# Antibody Fv variants against a Bacteroidales nuclease-like domain protein

The target is the Phage-Barnase-EndoU-ColicinE5/D-RelE like nuclease 3 domain-containing protein from Bacteroidales.

Target sequence, possibly a single domain (residues unprefixed): MRFTVTNGIKMDVEVTKSDLKTIASKNTQDNRFNAFKNKLAQDIRGFIEKAKYEGWREVIPGKHPETAYFAYFSRELGEKAYLCIRKIKNTGLFKPYAIIDQKTFDAEITNLRK

Starting Fv (H: heavy, L: light, each numbered sequentially): VH: QVQLVQSGAEVKKPGSSVKVSCKASGYNFARHYINWVRQAPGQGLEYLGIILALLGMYNYNEKFKGRVTITADKSTSTAYMELSSLRSEDTAVYYCARIVNPNFNGEKDEAVWGQGTMVTVSS VL: DVVMTQSPLSLPVTLGQPASISCRSSQSAVRSQGRIRLYWFQQRPGQSPRRLIYQGSNRDSGVPDRFSGSGSGTDFTLKISRVEAEDVGVYYCMQANNFPITFGQGTKLEIK

Backbone model:
Amino acid sequence: MRFTVTNGIKMDVEVTKSDLKTIASKNTQDNRFNAFKNKLAQDIRGFIEKAKYEGWREVIPGKHPETAYFAYFSRELGEKAYLCIRKIKNTGLFKPYAIIDQKTFDAEITNLRK
Amino acid sequence: QVQLVQSGAEVKKPGSSVKVSCKASGYNFARHYINWVRQAPGQGLEYLGIILALLGMYNYNEKFKGRVTITADKSTSTAYMELSSLRSEDTAVYYCARIVNPNFNGEKDEAVWGQGTMVTVSS
Amino acid sequence: DVVMTQSPLSLPVTLGQPASISCRSSQSAVRSQGRIRLYWFQQRPGQSPRRLIYQGSNRDSGVPDRFSGSGSGTDFTLKISRVEAEDVGVYYCMQANNFPITFGQGTKLEIK
């Protein structure tokens, strides 16, 4: 599935079955959230269109050689959920990578502030 | 020293377009946002849009209904703002500015404004 | 769009006296983790704007310590503890929490 969306930035997004399997495999320690994120992954376009753009981060050196950067989007749906989406270097397409909870998002951003 | 230097004043007729340049020096141009803001005579500040050249990230204020285009040339460290279908109410000083933290990576939060470019739209 | 409302819009002040400018945002200017996306600018007559305060309360380099920013949520304040002649100009608050970025109407500070 391929679509264009503008929310904070303009994105050409592609979502494949492989992307959805990746999201499903990236569990938090909260099993209730893991069930919730798998439901959210059924409509990535709908998530982004109603989300708040949080910002972008660099790739950790030596990781994800195909990825230019990561961008984050959040929604408040009874609890806070964050979509991590990545831009692919050679296609320029954005692909969903993970849906994470507040604790995981805070840890990722804290580790990148240096 | 971090600096933004803009192109000179312009006088335009209604219906034409204007393209204002903004040349950056003293920092890594592509890694920082450039914002465009205008100020009509005697009025407040009005936001036009934003670009991050390194990553091709941009957005425009919907108020301008597709009349604004913001671009960047990394090789010359220069941002551009083009406003089309000019009207008399577009008469303003146009600024480029680096005013907000661009990402999560903990870069210094340093601000600078260009000197401004007066655009006059008159019959 | 987020509406930024400043008060007062005109602020005549006697030299050496304190001044206070209020800024109210129609939506929160604070993200999760307490990140404040609220900024203050000074525009002296005939000059480009200059950022005074970033992220709610941090003074930019070279900004005198008589300037202070405070507030959270939707209510923010810029204070000048002792107004000097060089402080004449227009002051703007700005939110960067929601796109588009929006400014308050401006507060004209003048010496009476």

All structures and changes in binding are computational predictions, and none is confirmed by measurement.

## Trial 1: H:R31→M

In the starting Fv, the first reference, H:R31 of CDR-H1 forms a salt bridge with target E58. The H:R31→M variant is predicted to bind worse and is dropped. Its placement on the target is uncertain, but the likely cost is the salt bridge, which neutral methionine cannot form.

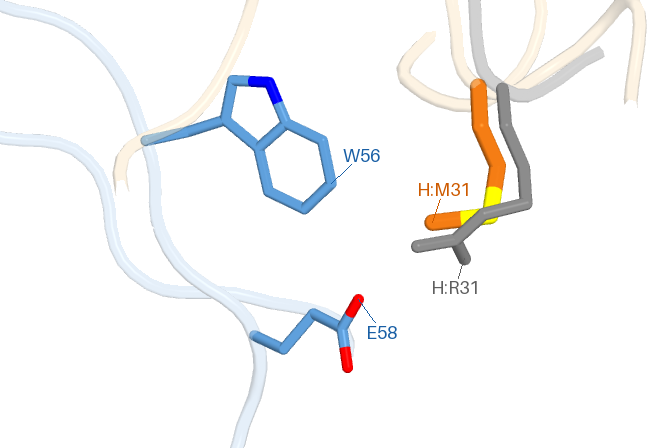
H:R31→M near target W56 and E58, with the old side chain gray, the new one orange and target residues blue. Throughout, dashed lines are the polar contacts of just the one model drawn; the discussion ignores those that don't recur across predictions.

## Trial 2: H:L52→K

H:L52→K puts a charge in place of a CDR-H2 leucine that just grazes target W56. The modelled interaction suffers, and the reference stays. No reliable structure emerges, though a charged group may be costly to bury beside the tryptophan.

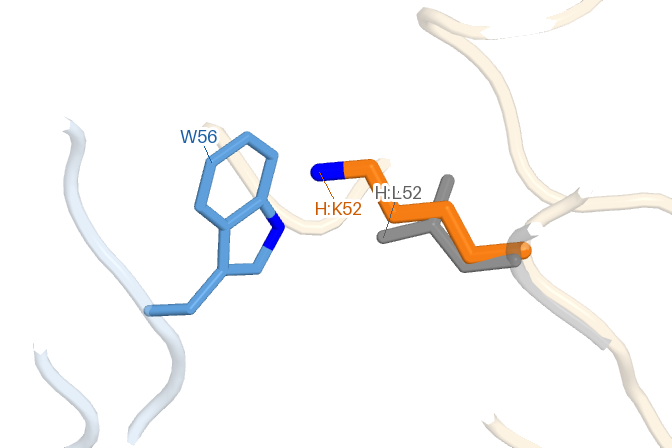
H:L52→K beside target W56, with the variant laid onto the reference pose.

## Trial 3: H:F104→G

H:F104→G removes a CDR-H3 ring that nestles among target E54, G55, W56, Y72, F105 and I109. The phenylalanine also hydrogen-bonds to W56, backbone to backbone. With glycine, the binder is predicted to bind less tightly, so H:F104 stays. The new contacts are uncertain, but glycine probably leaves this pocket between strands and helix empty and loosens the loop.

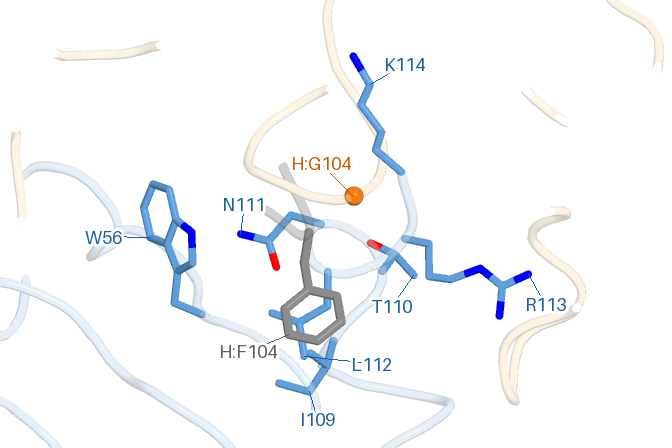
H:F104→G with target W56 and the stretch from I109 to K114.

## Trial 4: H:F104→W

H:F104→W offers the same pocket a larger ring. It impairs predicted binding and is not kept. The model settles on no clear arrangement. Taken with glycine, the result suggests that the pocket needs filling but has little room beyond a phenyl ring.

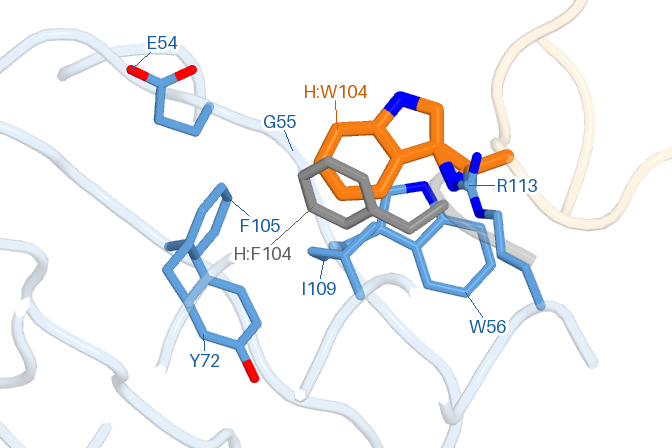
H:F104→W among target E54, G55, W56, Y72, F105, I109 and R113.

## Trial 5: H:L55→T

H:L55 in CDR-H2 rests against target W56 and Y69. The H:L55→T variant is expected to bind worse and is set aside. Its pose is unresolved. Threonine, shorter and branched near the backbone, may give up leucine's nonpolar contact without offering anything in exchange.

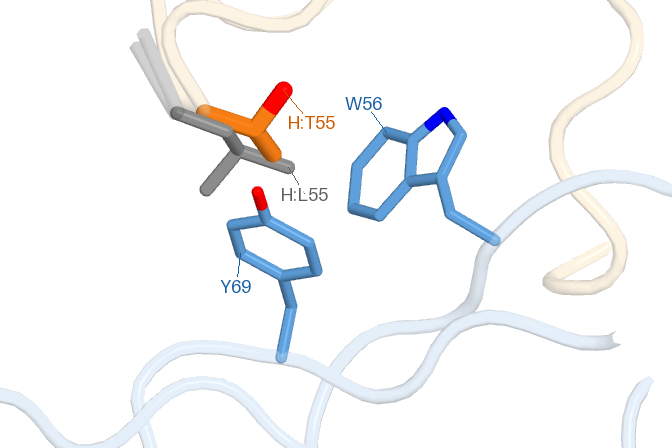
H:L55→T next to target W56 and Y69.

## Trial 6: H:F104→Y + L:S32→K

H:F104→Y + L:S32→K adds a hydroxyl to the pocket ring and replaces a CDR-L1 serine that touches target Q102. The computed interaction suffers, and neither substitution is kept. There is no dependable structure, and either could be responsible: the hydroxyl may fit the pocket poorly, or lysine may be too large for the serine's place.

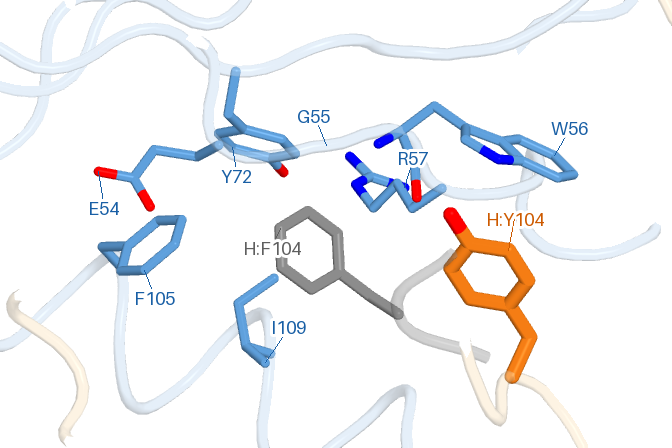
H:F104→Y laid onto the reference pose, with target residues including W56, Y72, F105 and I109.

## Trial 7: H:L55→F + L:R31→T

H:L55 contacts target W56 and Y69. L:R31 in CDR-L1 forms a salt bridge with target E54 while lying against the like-charged K52. With H:L55→F + L:R31→T, the binder is predicted to bind less tightly, and the reference stands. The new contacts cannot be assigned. Crowding by phenylalanine and loss of the salt bridge are both plausible, and this trial does not separate them.

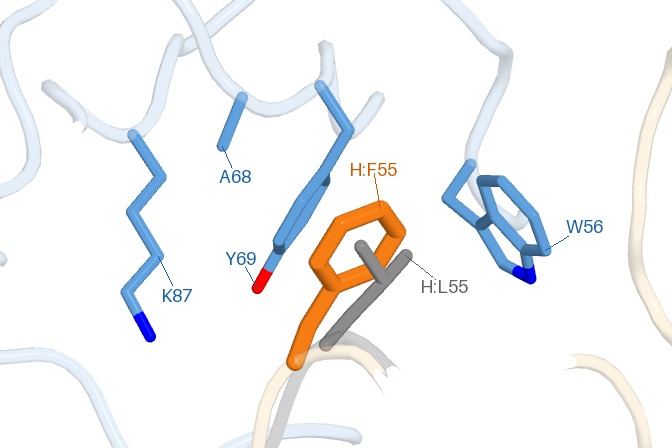
H:L55→F with target W56, A68, Y69 and K87.

## Trial 8: H:Y33→F

H:Y33→F removes the hydroxyl from a CDR-H1 tyrosine in marginal contact with target Y53. It greatly improves predicted binding, and the variant becomes the reference.

H:F33 now sits against Y53. H:P102 also meets Y53 and hydrogen-bonds to it through its own backbone, while L:R37 bonds to the backbone of target E54. H:F104 loses its packing against W56, as does H:N105 against E58. The hydroxyl probably hindered a close approach to Y53, which a wholly nonpolar ring allows.

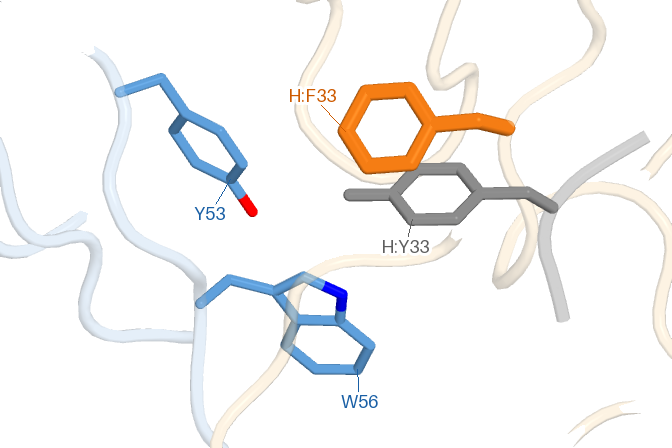
H:Y33→F beside target Y53 and W56.

## Trial 9: H:P102→F

H:P102 in CDR-H3 now touches target Y53 and makes a backbone hydrogen bond to it. The H:P102→F variant shows no clear predicted gain or loss and is not carried forward.

Phenylalanine keeps these contacts and adds a backbone bond with target W56. H:M57, H:N59 and H:N105 gain contact with target M11, K10 and E58 respectively, while L:S32 loses a hydrogen bond to Q102. The contacts do not explain why these gains bring no net benefit.

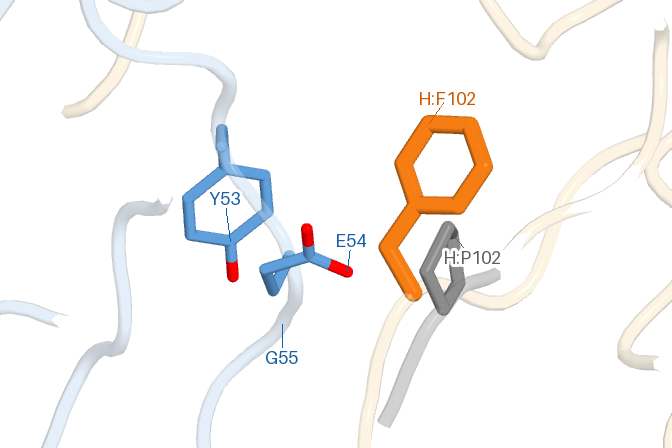
H:P102→F alongside target Y53, E54 and G55.

## Trial 10: H:R31→K

H:R31→K replaces an arginine that leans on target W56 and pairs with E58. The predicted interaction is essentially unaffected, so arginine stays. Lysine preserves both the packing and the salt bridge. Set beside the methionine result, this suggests that positive charge is what matters here.

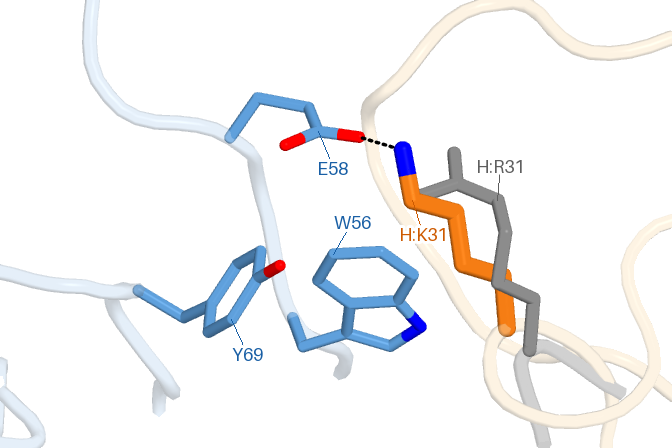
H:R31→K with target W56, E58 and Y69.

## Trial 11: H:P102→W + H:E107→K

In CDR-H3, H:P102 engages target Y53, and H:E107 lies near the like-charged target E58. With H:P102→W + H:E107→K, the binder is expected to bind about as tightly, and the reference is unchanged.

H:W102 lies against Y53 and pairs backbones with W56, while H:K107 finds no lasting partner. H:N103 bonds to the W56 backbone, and H:F104 and H:N105 regain their packing against W56 and E58. Neither the larger ring nor removal of the like charge shows a benefit, although opposing effects could cancel.

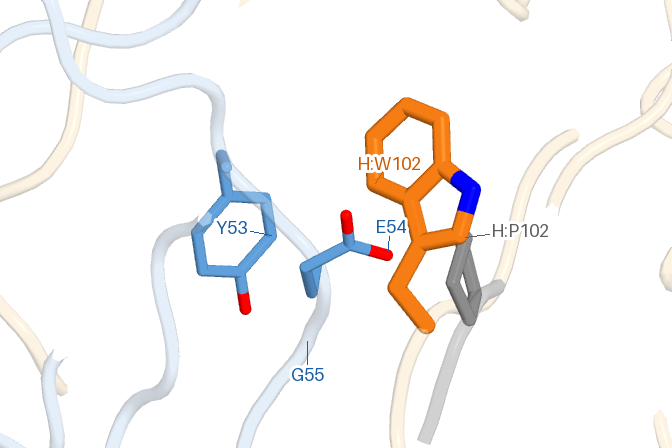
H:P102→W alongside target Y53, E54 and G55.

## Trial 12: H:N105→E

H:N105→E replaces a CDR-H3 asparagine that touches target W56 and R57 and hydrogen-bonds to the E58 backbone. It severely impairs predicted binding and is dropped.

The binder shifts, leaving H:E105 only brushing target R113. The backbone bond between H:F104 and W56 is lost, along with the packing of H:P102 against Y53, and H:E107 is no longer near E58. Repulsion between the new carboxylate and E58 may push the loop off the target strand.

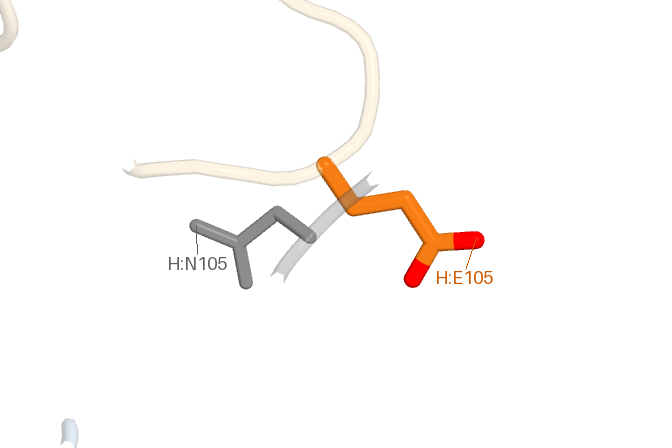
H:N105→E with the reference binder laid onto the variant's pose, where no target residue is near enough to draw.

## Trial 13: H:L55→G + H:G106→V

H:L55 rests against target W56, Y69 and F94, whereas H:G106 in CDR-H3 has no consistent target contact. The H:L55→G + H:G106→V variant is predicted to bind better and becomes the reference.

The H:G55 backbone hydrogen-bonds to Y69, and H:V106 lightly touches target R113. H:R31, H:L52 and H:M57 gain packing against target E58, Y69 and M11 respectively. H:P102 lets go of Y53, and H:N105 of R57. Glycine may let CDR-H2 settle closer than threonine or phenylalanine would, and valine may stiffen CDR-H3. Neither substitution is tested alone, so the credit belongs to the pair.

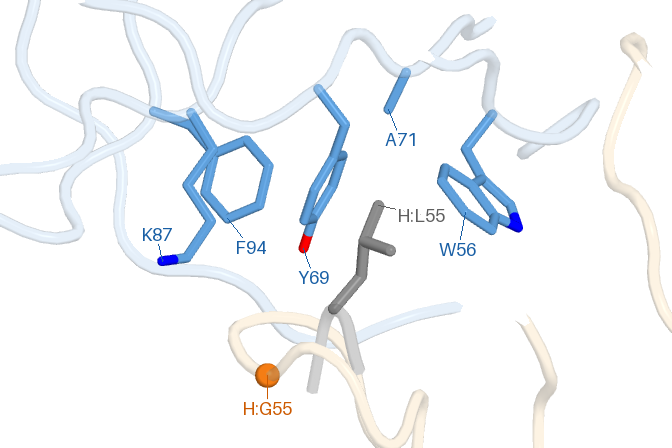
H:L55→G with target W56, Y69, A71, K87 and F94.

## Trial 14: H:P102→F

H:P102→F now replaces a proline that touches target G55 and pairs backbones with W56. The modelled interaction benefits, and this variant becomes the reference.

H:F102 keeps the backbone bond and reaches target Y53. H:F33, H:M57 and L:R31 gain packing against target I9, F94 and E54 respectively. H:N59 leaves K10, and L:S32 and L:Q33 lose hydrogen bonds to E76 and Q102. The ring probably helps because it restores a Y53 contact that proline still supplied in trial 9.

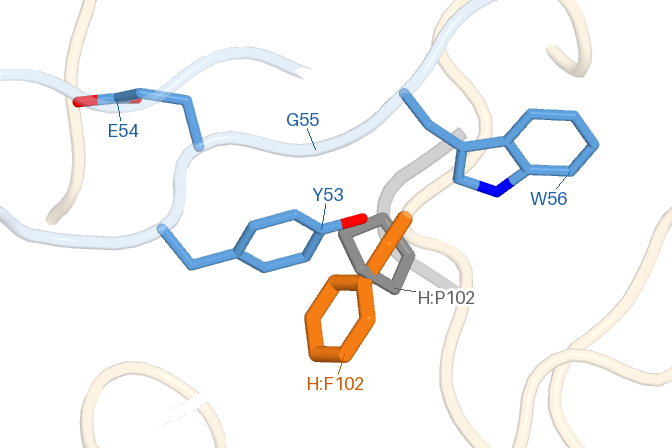
H:P102→F alongside target Y53, E54, G55 and W56.

## Trial 15: H:N105→I

H:N105 lies against target E58 and hydrogen-bonds to its backbone. With H:N105→I, the binder is predicted to bind less tightly, so asparagine stays. Isoleucine contacts target L112 instead, and H:F33 trades I9 for W56. The nonpolar contact apparently does not repay the lost hydrogen bond. As with glutamate, the result points to a need for a neutral polar side chain.

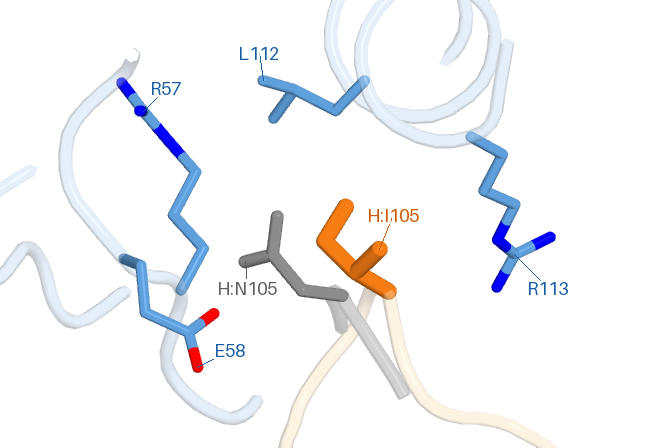
H:N105→I with target R57, E58, L112 and R113.

## The final design

The best design is the trial 14 variant, which carries H:Y33→F + H:L55→G + H:P102→F + H:G106→V. It is predicted to bind far better than the starting Fv, and its interface is modelled with confidence.

Final sequence: VH: QVQLVQSGAEVKKPGSSVKVSCKASGYNFARHFINWVRQAPGQGLEYLGIILALGGMYNYNEKFKGRVTITADKSTSTAYMELSSLRSEDTAVYYCARIVNFNFNVEKDEAVWGQGTMVTVSS VL: DVVMTQSPLSLPVTLGQPASISCRSSQSAVRSQGRIRLYWFQQRPGQSPRRLIYQGSNRDSGVPDRFSGSGSGTDFTLKISRVEAEDVGVYYCMQANNFPITFGQGTKLEIK

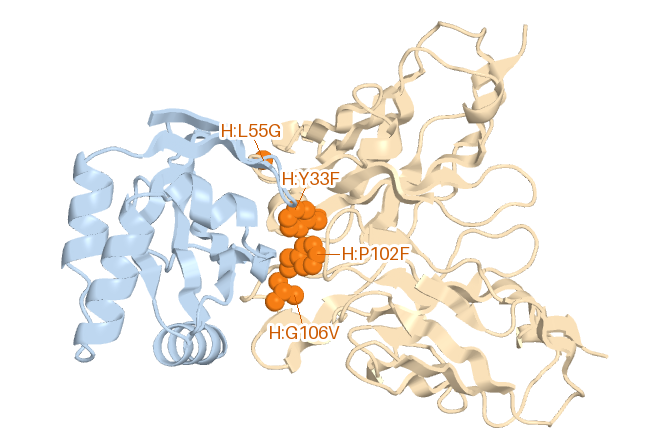
The final complex, with the target pale blue, the binder pale orange and side chains that differ from the start as orange spheres.

## What this target wants from a binder

The predictions favor a binder that follows the target's Y53–W56 strand with CDR-H3, bonding to the W56 backbone through H:F102 and H:F104. Phenylalanine suits H:104, in the pocket lined by target Y72, F105 and I109. It also outperforms tyrosine at H:33, near target I9 and Y53, and helps at H:102 when proline no longer reaches Y53.

Around target E58, they favor arginine or lysine at H:31 and asparagine at H:105. In CDR-H2, nonpolar H:L52, H:L54 and H:M57 cover target W56 and Y69, and glycine at H:55 is favored together with valine at H:106. The light chain holds target E54 through L:S32, L:R35 and L:R37, though none of these is tested alone.

The predictions argue against glycine or tryptophan at H:104, methionine at H:31, lysine at H:52, threonine at H:55, and isoleucine or especially glutamate at H:105.